Q: The target is the REDY-like protein HapK from Mycobacteriaceae, with the sequence MPISAVNTFRLRSGVTAEQFERFSADLDRPTCLAFDVVLGFEVYLVDGADGASEATGDVTGASADVVEIMTVSSWPEWERVRDSSPELKPVVQRFDELVEPGSVATLLTRKTTLPQEI

The starting nanobody, numbered sequentially, is QVQLVESGGGSVQAGGSLRLSCAASGSIRPSLRMAWFRQAPGKGREGVAVIGLDEKYLDAVKGRFTISQDNAKNTLYLQMNSLKPEDTAMYYCAAVNTGLFSTQTLEEGYYNYWGQGTQVTVSS

Predicted starting complex, target first:
């Protein structure tokens, strides 16, 4: 069953949304989507939180600048790819340059499967 | 929460060897990444070694120190060979849960969990 990983984080001081968006478009998404295990990879810039200011940024109460949703066919297989694939070295290096240390949170989710009743 | 406990520190003559261990316990996730840091008296804390997609070392220890990991036991090791007096420091284990990617950074601010440290003293 596919897993959607919801990844949230803040950008480092001085890093613009455009810098992250360029990384996402040119390196992060193309590299990750080339793996067979990766079924989808969507990236969203956070424009704010409705009704709760900054109460739930990383889904626990801190603010976030970016939400990534990567859908994989097998989370254990993604973990093996993540930990062993040389193609990911430049992605990880650039990610670490742009993203605020300690701000990353990940929820592993699965899509609901019950059909809507009429 | 994650707890880290270092062991294996001690006193040794220059040229000697020590092996440090760090045991992680608590809520251990496969995304946990661990590294070694050190702090000499009167100096800031510096990254020594981290293991991710490959191994990354402080230049001063390359070729002498080896980081390794036993995933089944959630244990990180640092084999320290050819020790020098300037390696004298408190050695800390540090950890962080990464998101989609493994970390390869020796930046102190990246790590959320810290042990109490183990002292390494190298005599001339």
């Amino acid at each position: 069953m596919p897993i959607s990983a919801v990844n949230t984080f803040r950008l480092r001081s001085g890093v613009t949304a455009e810098q992250f968006e360029r990384f996402s478009a040119d390196l992060d998404r193309p590299t990750c989507l080339a793996f067979d295990v990766v079924l989808g990879f969507e990236v969203y810039l956070v424009d704010g939180a409705d009704g709760a200011s900054e109460a739930t940024g990383d889904v626990t109460g801190a603010s976030a600048d970016v939400v990534e949703i990567m859908t994989v066919s097998s989370w254990p297989e993604w973990e093996r790819v993540r930990d062993s694939s040389p193609e990911l070295k430049p992605v990880v290096q650039r990610f670490d340059e742009l993203v605020e240390p300690g701000s990353v949170a990940t929820l592993l989710t699965r899509k609901t499967t019950l059909p809507q009743e009429i | 929460q994650v707890q880290l406990v270092e062991s294996g520190g001690g006193s040794v003559q220059a040229g000697g060897s020590l092996r440090l261990s760090c045991a992680a316990s608590g809520s251990i996730r496969p995304s946990l990444r661990m590294a070694w840091f050190r702090q000499a008296p009167g100096k800031g804390r510096e990254g020594v070694a981290v293991i991710g997609l490959d191994e990354k070392y402080l230049d001063a220890v390359k070729g002498r120190f080896t980081i390794s990991q036993d995933n089944a036991k959630n244990t990180l090791y640092l084999q320290m060979n050819s020790l020098k007096p300037e390696d004298t420091a408190m050695y800390y284990c540090a950890a962080v849960n990464t998101g989609l990617f493994s970390t390869q950074t020796l930046e102190e601010g990246y790590y959320n969990y810290w042990g109490q440290g183990t002292q390494v003293t190298v005599s001339s």

A: All structures and binding effects here are model predictions, so experiments might show something different.

Q: What does S31V do in the binder's CDR1?

A: The modelled interface deteriorates. Serine only grazes the target's E79 and R82, and with valine the binder has no reliable placement. A branched, nonpolar side chain may fit poorly beside these charged residues.

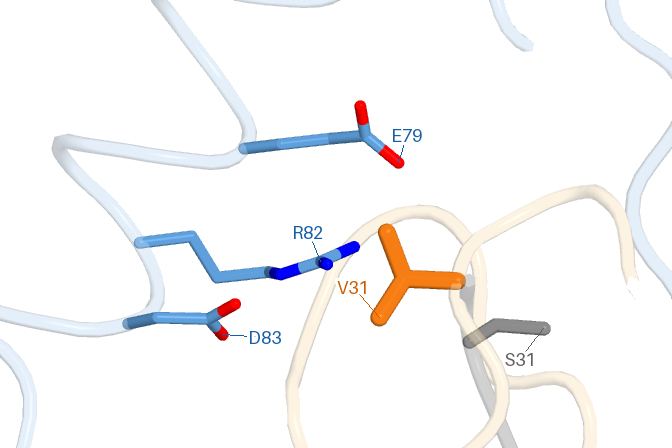
S31V near target E79, R82 and D83, with the old side chain gray, the new one orange and target residues blue. In every panel, a dashed line is a polar contact in that particular model; the text goes by what most predictions agree on, which may be fewer bonds.

Q: What about L53R in CDR2 together with G99I in CDR3?

A: Predicted affinity is much lower. Binder L53 rests against target D83, S84, L88 and K89, while binder G99 brushes R82 and T106. The variant's position is uncertain. Arginine might repel K89, or isoleucine might crowd the loop, but their effects cannot be separated.

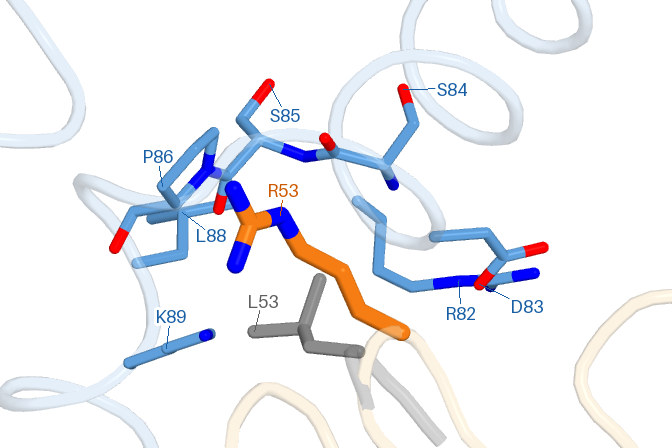
L53R, laid onto the earlier design's pose, near target D83, S84, L88 and K89.

Q: How does L100I in CDR3 compare?

A: Predicted affinity is about the same, so leucine stays. It packs against target N7, F41, M70 and W75. Isoleucine keeps N7, M70 and a backbone hydrogen bond to W78, while trading F41 and W75 for A5. This largely nonpolar patch seems to accept either shape.

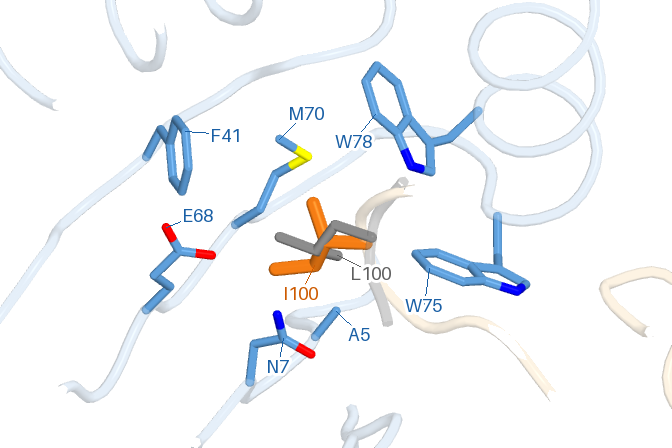
L100I among target A5, N7, F41, M70, W75 and W78.

Q: And L100A with Q104N, both in CDR3?

A: They bring a large predicted loss, with no dependable model of the complex. Alanine is probably too small to fill leucine's place, though shortening binder Q104, which skims target V92 and D96, could also contribute.

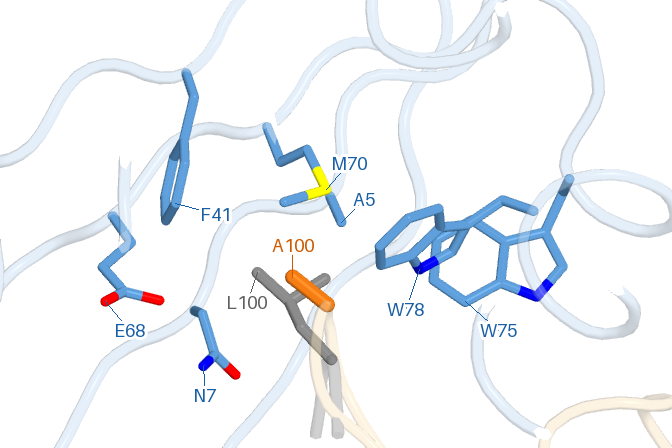
L100A among target N7, F41, M70, W75 and W78.

Q: What happens with E107I in CDR3?

A: It is expected to hurt. The glutamate forms a salt bridge with target R12, which uncharged isoleucine cannot replace. The variant cannot be placed confidently, suggesting that this charge pair helps hold the loop. The starting sequence remains the working design.

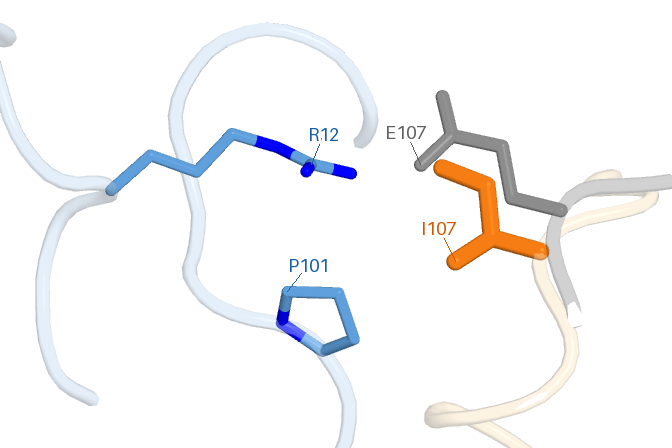
E107I beside target R12 and P101.

Q: What comes of Y110W in CDR3?

A: The modelled interface improves, and this becomes the working design. Tyrosine packs only on target P101, whereas tryptophan also reaches the target's F95, V99 and V104. Its larger ring probably covers this hydrophobic surface better. Nearby, binder S102 gains a hydrogen bond to target R82, and binder Q104 and T105 settle against target V92 and D96.

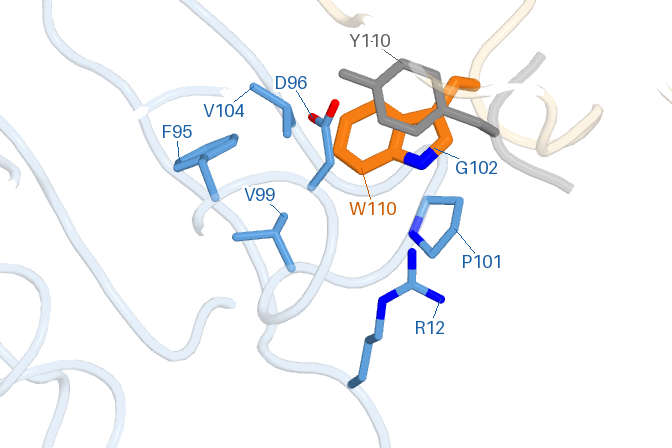
Y110W by target F95, V99, P101 and V104.

Q: With tryptophan in place, what does T98L in CDR3 do?

A: It gives a predicted gain and is kept. Threonine scarcely reaches target R82, but leucine packs against it, plausibly using the nonpolar stretch of the arginine side chain. Binder S31 gains a hydrogen bond to R82, and binder F101 adds contacts with target F41 and M70. These apparently outweigh the loss of binder R33's salt bridge to target D83 and binder S102's hydrogen bonds to R82 and D83.

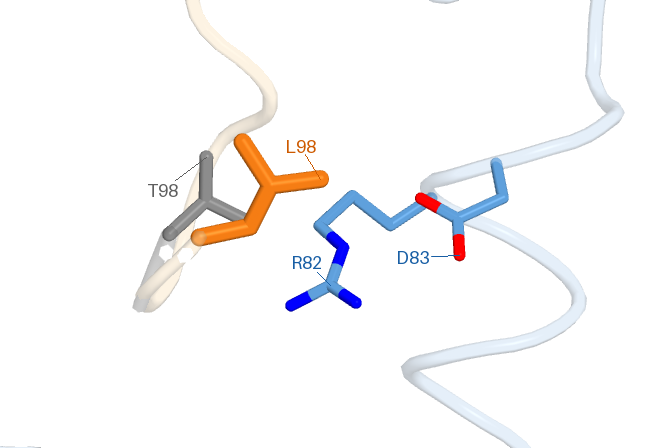
T98L beside target R82 and D83.

Q: How does T105V in CDR3 fare?

A: Predicted affinity is lower, so threonine stays. In the working design it only brushes target D96. Valine packs against that residue, and binder D54 gains a salt bridge to target K89, so the contacts do not explain the decline.

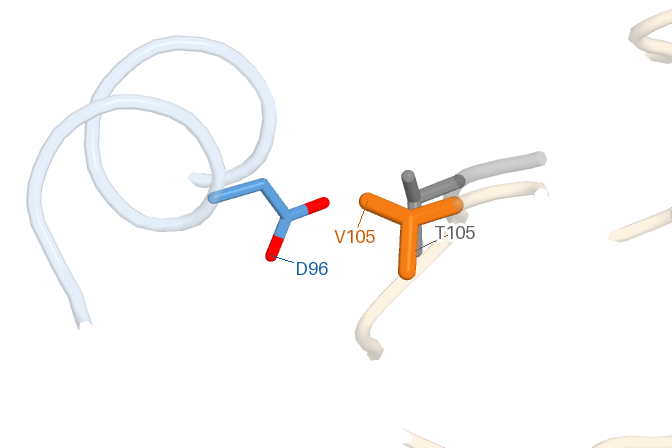
T105V beside target D96.

Q: What about L100V combined with T103N in CDR3?

A: The pair is expected to hurt badly and is dropped. Binder L100 now lies against target N7, M70, W75 and W78, and binder T103 hydrogen-bonds to target D96. No trustworthy arrangement emerges for the variant. Valine may be too short, asparagine may disrupt that bond, or both.

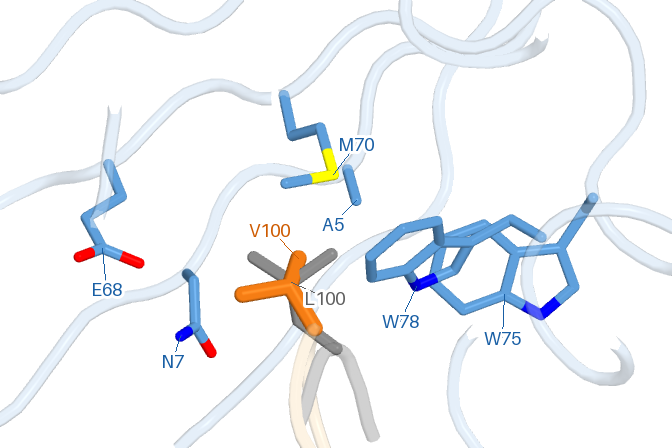
L100V among target N7, M70, W75 and W78.

Q: What if the binder's position 110 returns to tyrosine, W110Y?

A: The modelled interface deteriorates sharply, so tryptophan remains. It spans target D96, V99, P101 and V104, while tyrosine makes only glancing contact with D96 and P101. Binder S31 also loses its hydrogen bond to target R82, and regaining the salt bridge from binder D54 to target K89 does not compensate. Both directions of this swap suggest that broad ring coverage matters here.

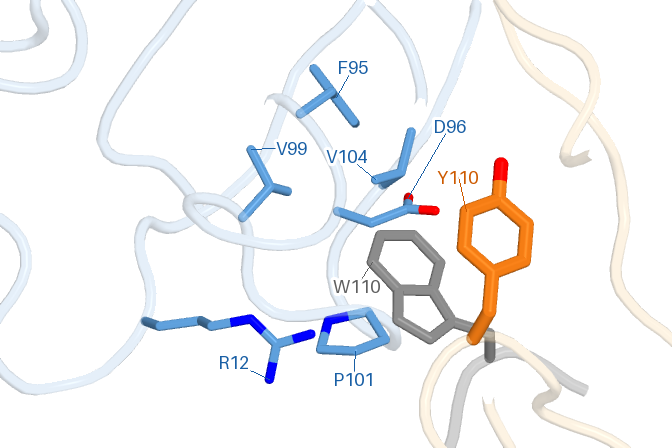
W110Y by target D96, V99, P101 and V104.

Q: What does F101Y in CDR3 do?

A: It is expected to help and joins the working design. Phenylalanine sits among target C32, F41, M70, W78 and F95. Tyrosine keeps only F95 from that set, but packs against V91, D28 and E68 and hydrogen-bonds to both acidic residues. Binder L100 loses its packing on target W78. The likely advantage is that this site offers a hydrophobic wall for the ring and carboxylate partners for the hydroxyl.

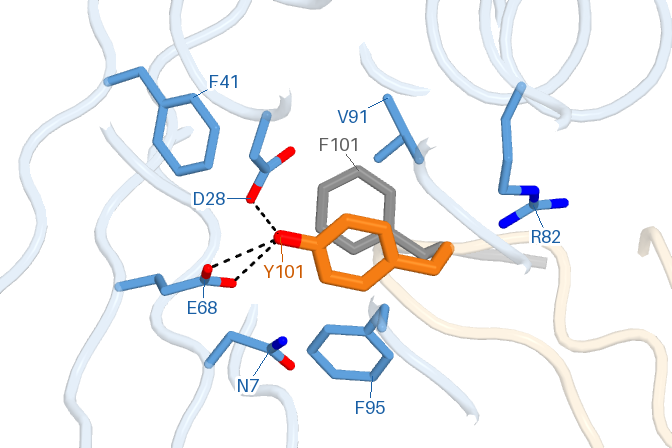
F101Y among target D28, F41, E68, V91 and F95.

Q: And P30G in CDR1 with V96L in CDR3?

A: Predicted affinity is higher, and both carry forward. Neither binder residue has a consistent target contact beforehand. Afterwards, glycine just grazes target E79, and leucine still has none. Binder L100 recovers its packing on target W78 and binder T103 engages target D96, while binder L53 and D54 lose some packing. The effect may be indirect, through loop shape, and neither change can be credited alone.

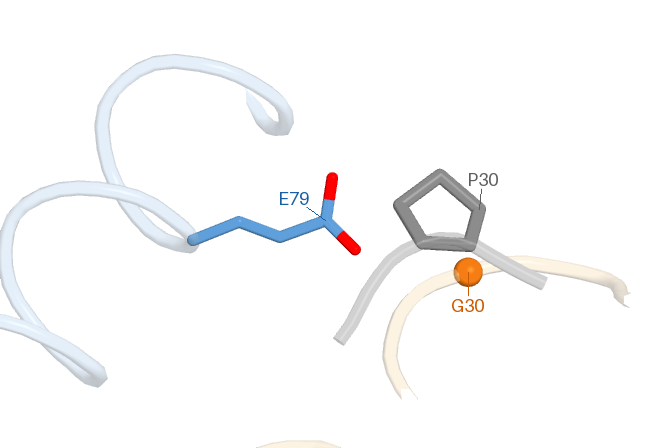
P30G near target E79.

Q: What is the effect of G99V in CDR3?

A: It is a predicted loss, so glycine stays. Both residues make a backbone hydrogen bond to target R82. Valine adds packing on target W75 and T106, and binder S31 and L98 gain hydrogen bonds to target D83 and R82, respectively. These contacts leave the result unexplained, though the loop may need glycine's backbone freedom.

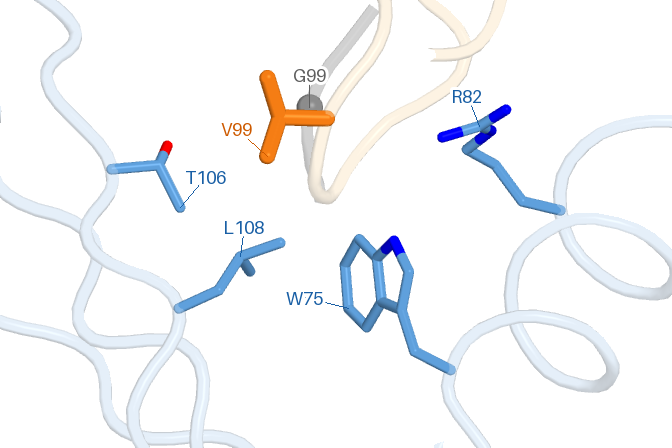
G99V near target W75, R82 and T106.

Q: How about T105H in CDR3?

A: The modelled interface deteriorates, and the change is set aside. Histidine presses against target D96, which threonine hardly reaches, and binder D54 gains packing on target K89. As with valine here, closer contact brings no predicted benefit, for reasons that are unclear.

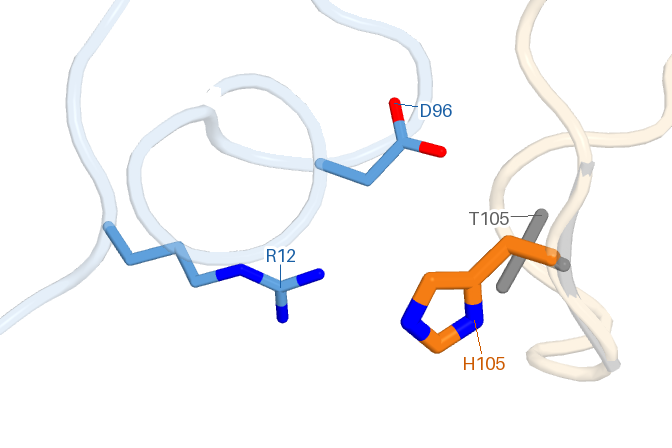
T105H near target R12 and D96.

Q: What does S102G in CDR3 do?

A: This is expected to hurt, so serine is retained. It packs against target R82, whereas glycine only skims R82 and V92. Binder L53 picks up a contact with target S85, but losing serine's packing, and perhaps loosening the loop, seems to cost more.

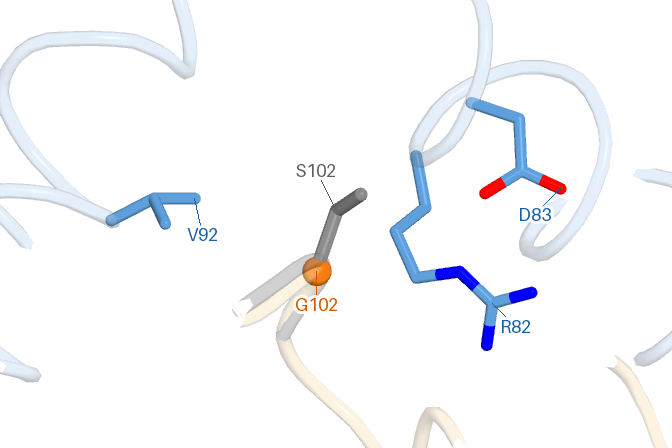
S102G near target R82, D83 and V92.

Q: Which design is best overall?

A: The one carrying P30G, V96L, T98L, F101Y and Y110W. Its predicted affinity is far higher than the starting design's, and its interface is modelled with confidence. Its sequence is QVQLVESGGGSVQAGGSLRLSCAASGSIRGSLRMAWFRQAPGKGREGVAVIGLDEKYLDAVKGRFTISQDNAKNTLYLQMNSLKPEDTAMYYCAALNLGLYSTQTLEEGWYNYWGQGTQVTVSS

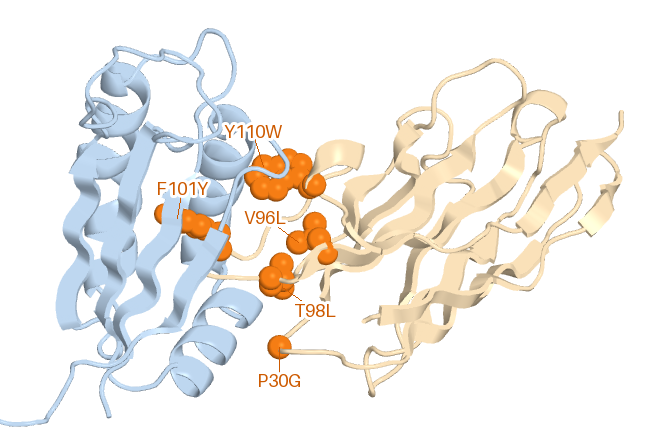
The whole final complex, with the target pale blue, the binder pale orange and side chains that differ from the start as orange spheres.

Q: What does this target want from a binder?

A: The predictions favor an interface carried mainly by CDR3. Binder position 100 suits a large aliphatic side chain against target N7, M70, W75 and W78, with leucine and isoleucine comparable when tested. Position 101 favors tyrosine, pairing ring packing on target F95 with hydrogen bonds to D28 and E68. Position 110 favors tryptophan across target D96, V99, P101 and V104, and position 107 an acidic partner for target R12.

Around target R82, the predictions favor binder L98 and S102 for packing, with S31 and the G99 backbone for hydrogen bonds. Binder T103 and the Q104 backbone hydrogen-bond to target D96. In CDR2, L53 packs on target S84 and K89, and D54 forms a salt bridge with K89. Binder G30 and L96 are supported only as a pair.

The binder changes to avoid, by these predictions, are valine at 31 or 99, glycine at 102, valine or histidine at 105, isoleucine at 107 and tyrosine at 110. Smaller residues at 100 and arginine at 53 are suspect, but appear only alongside other changes. Extra contacts alone do not ensure a predicted gain.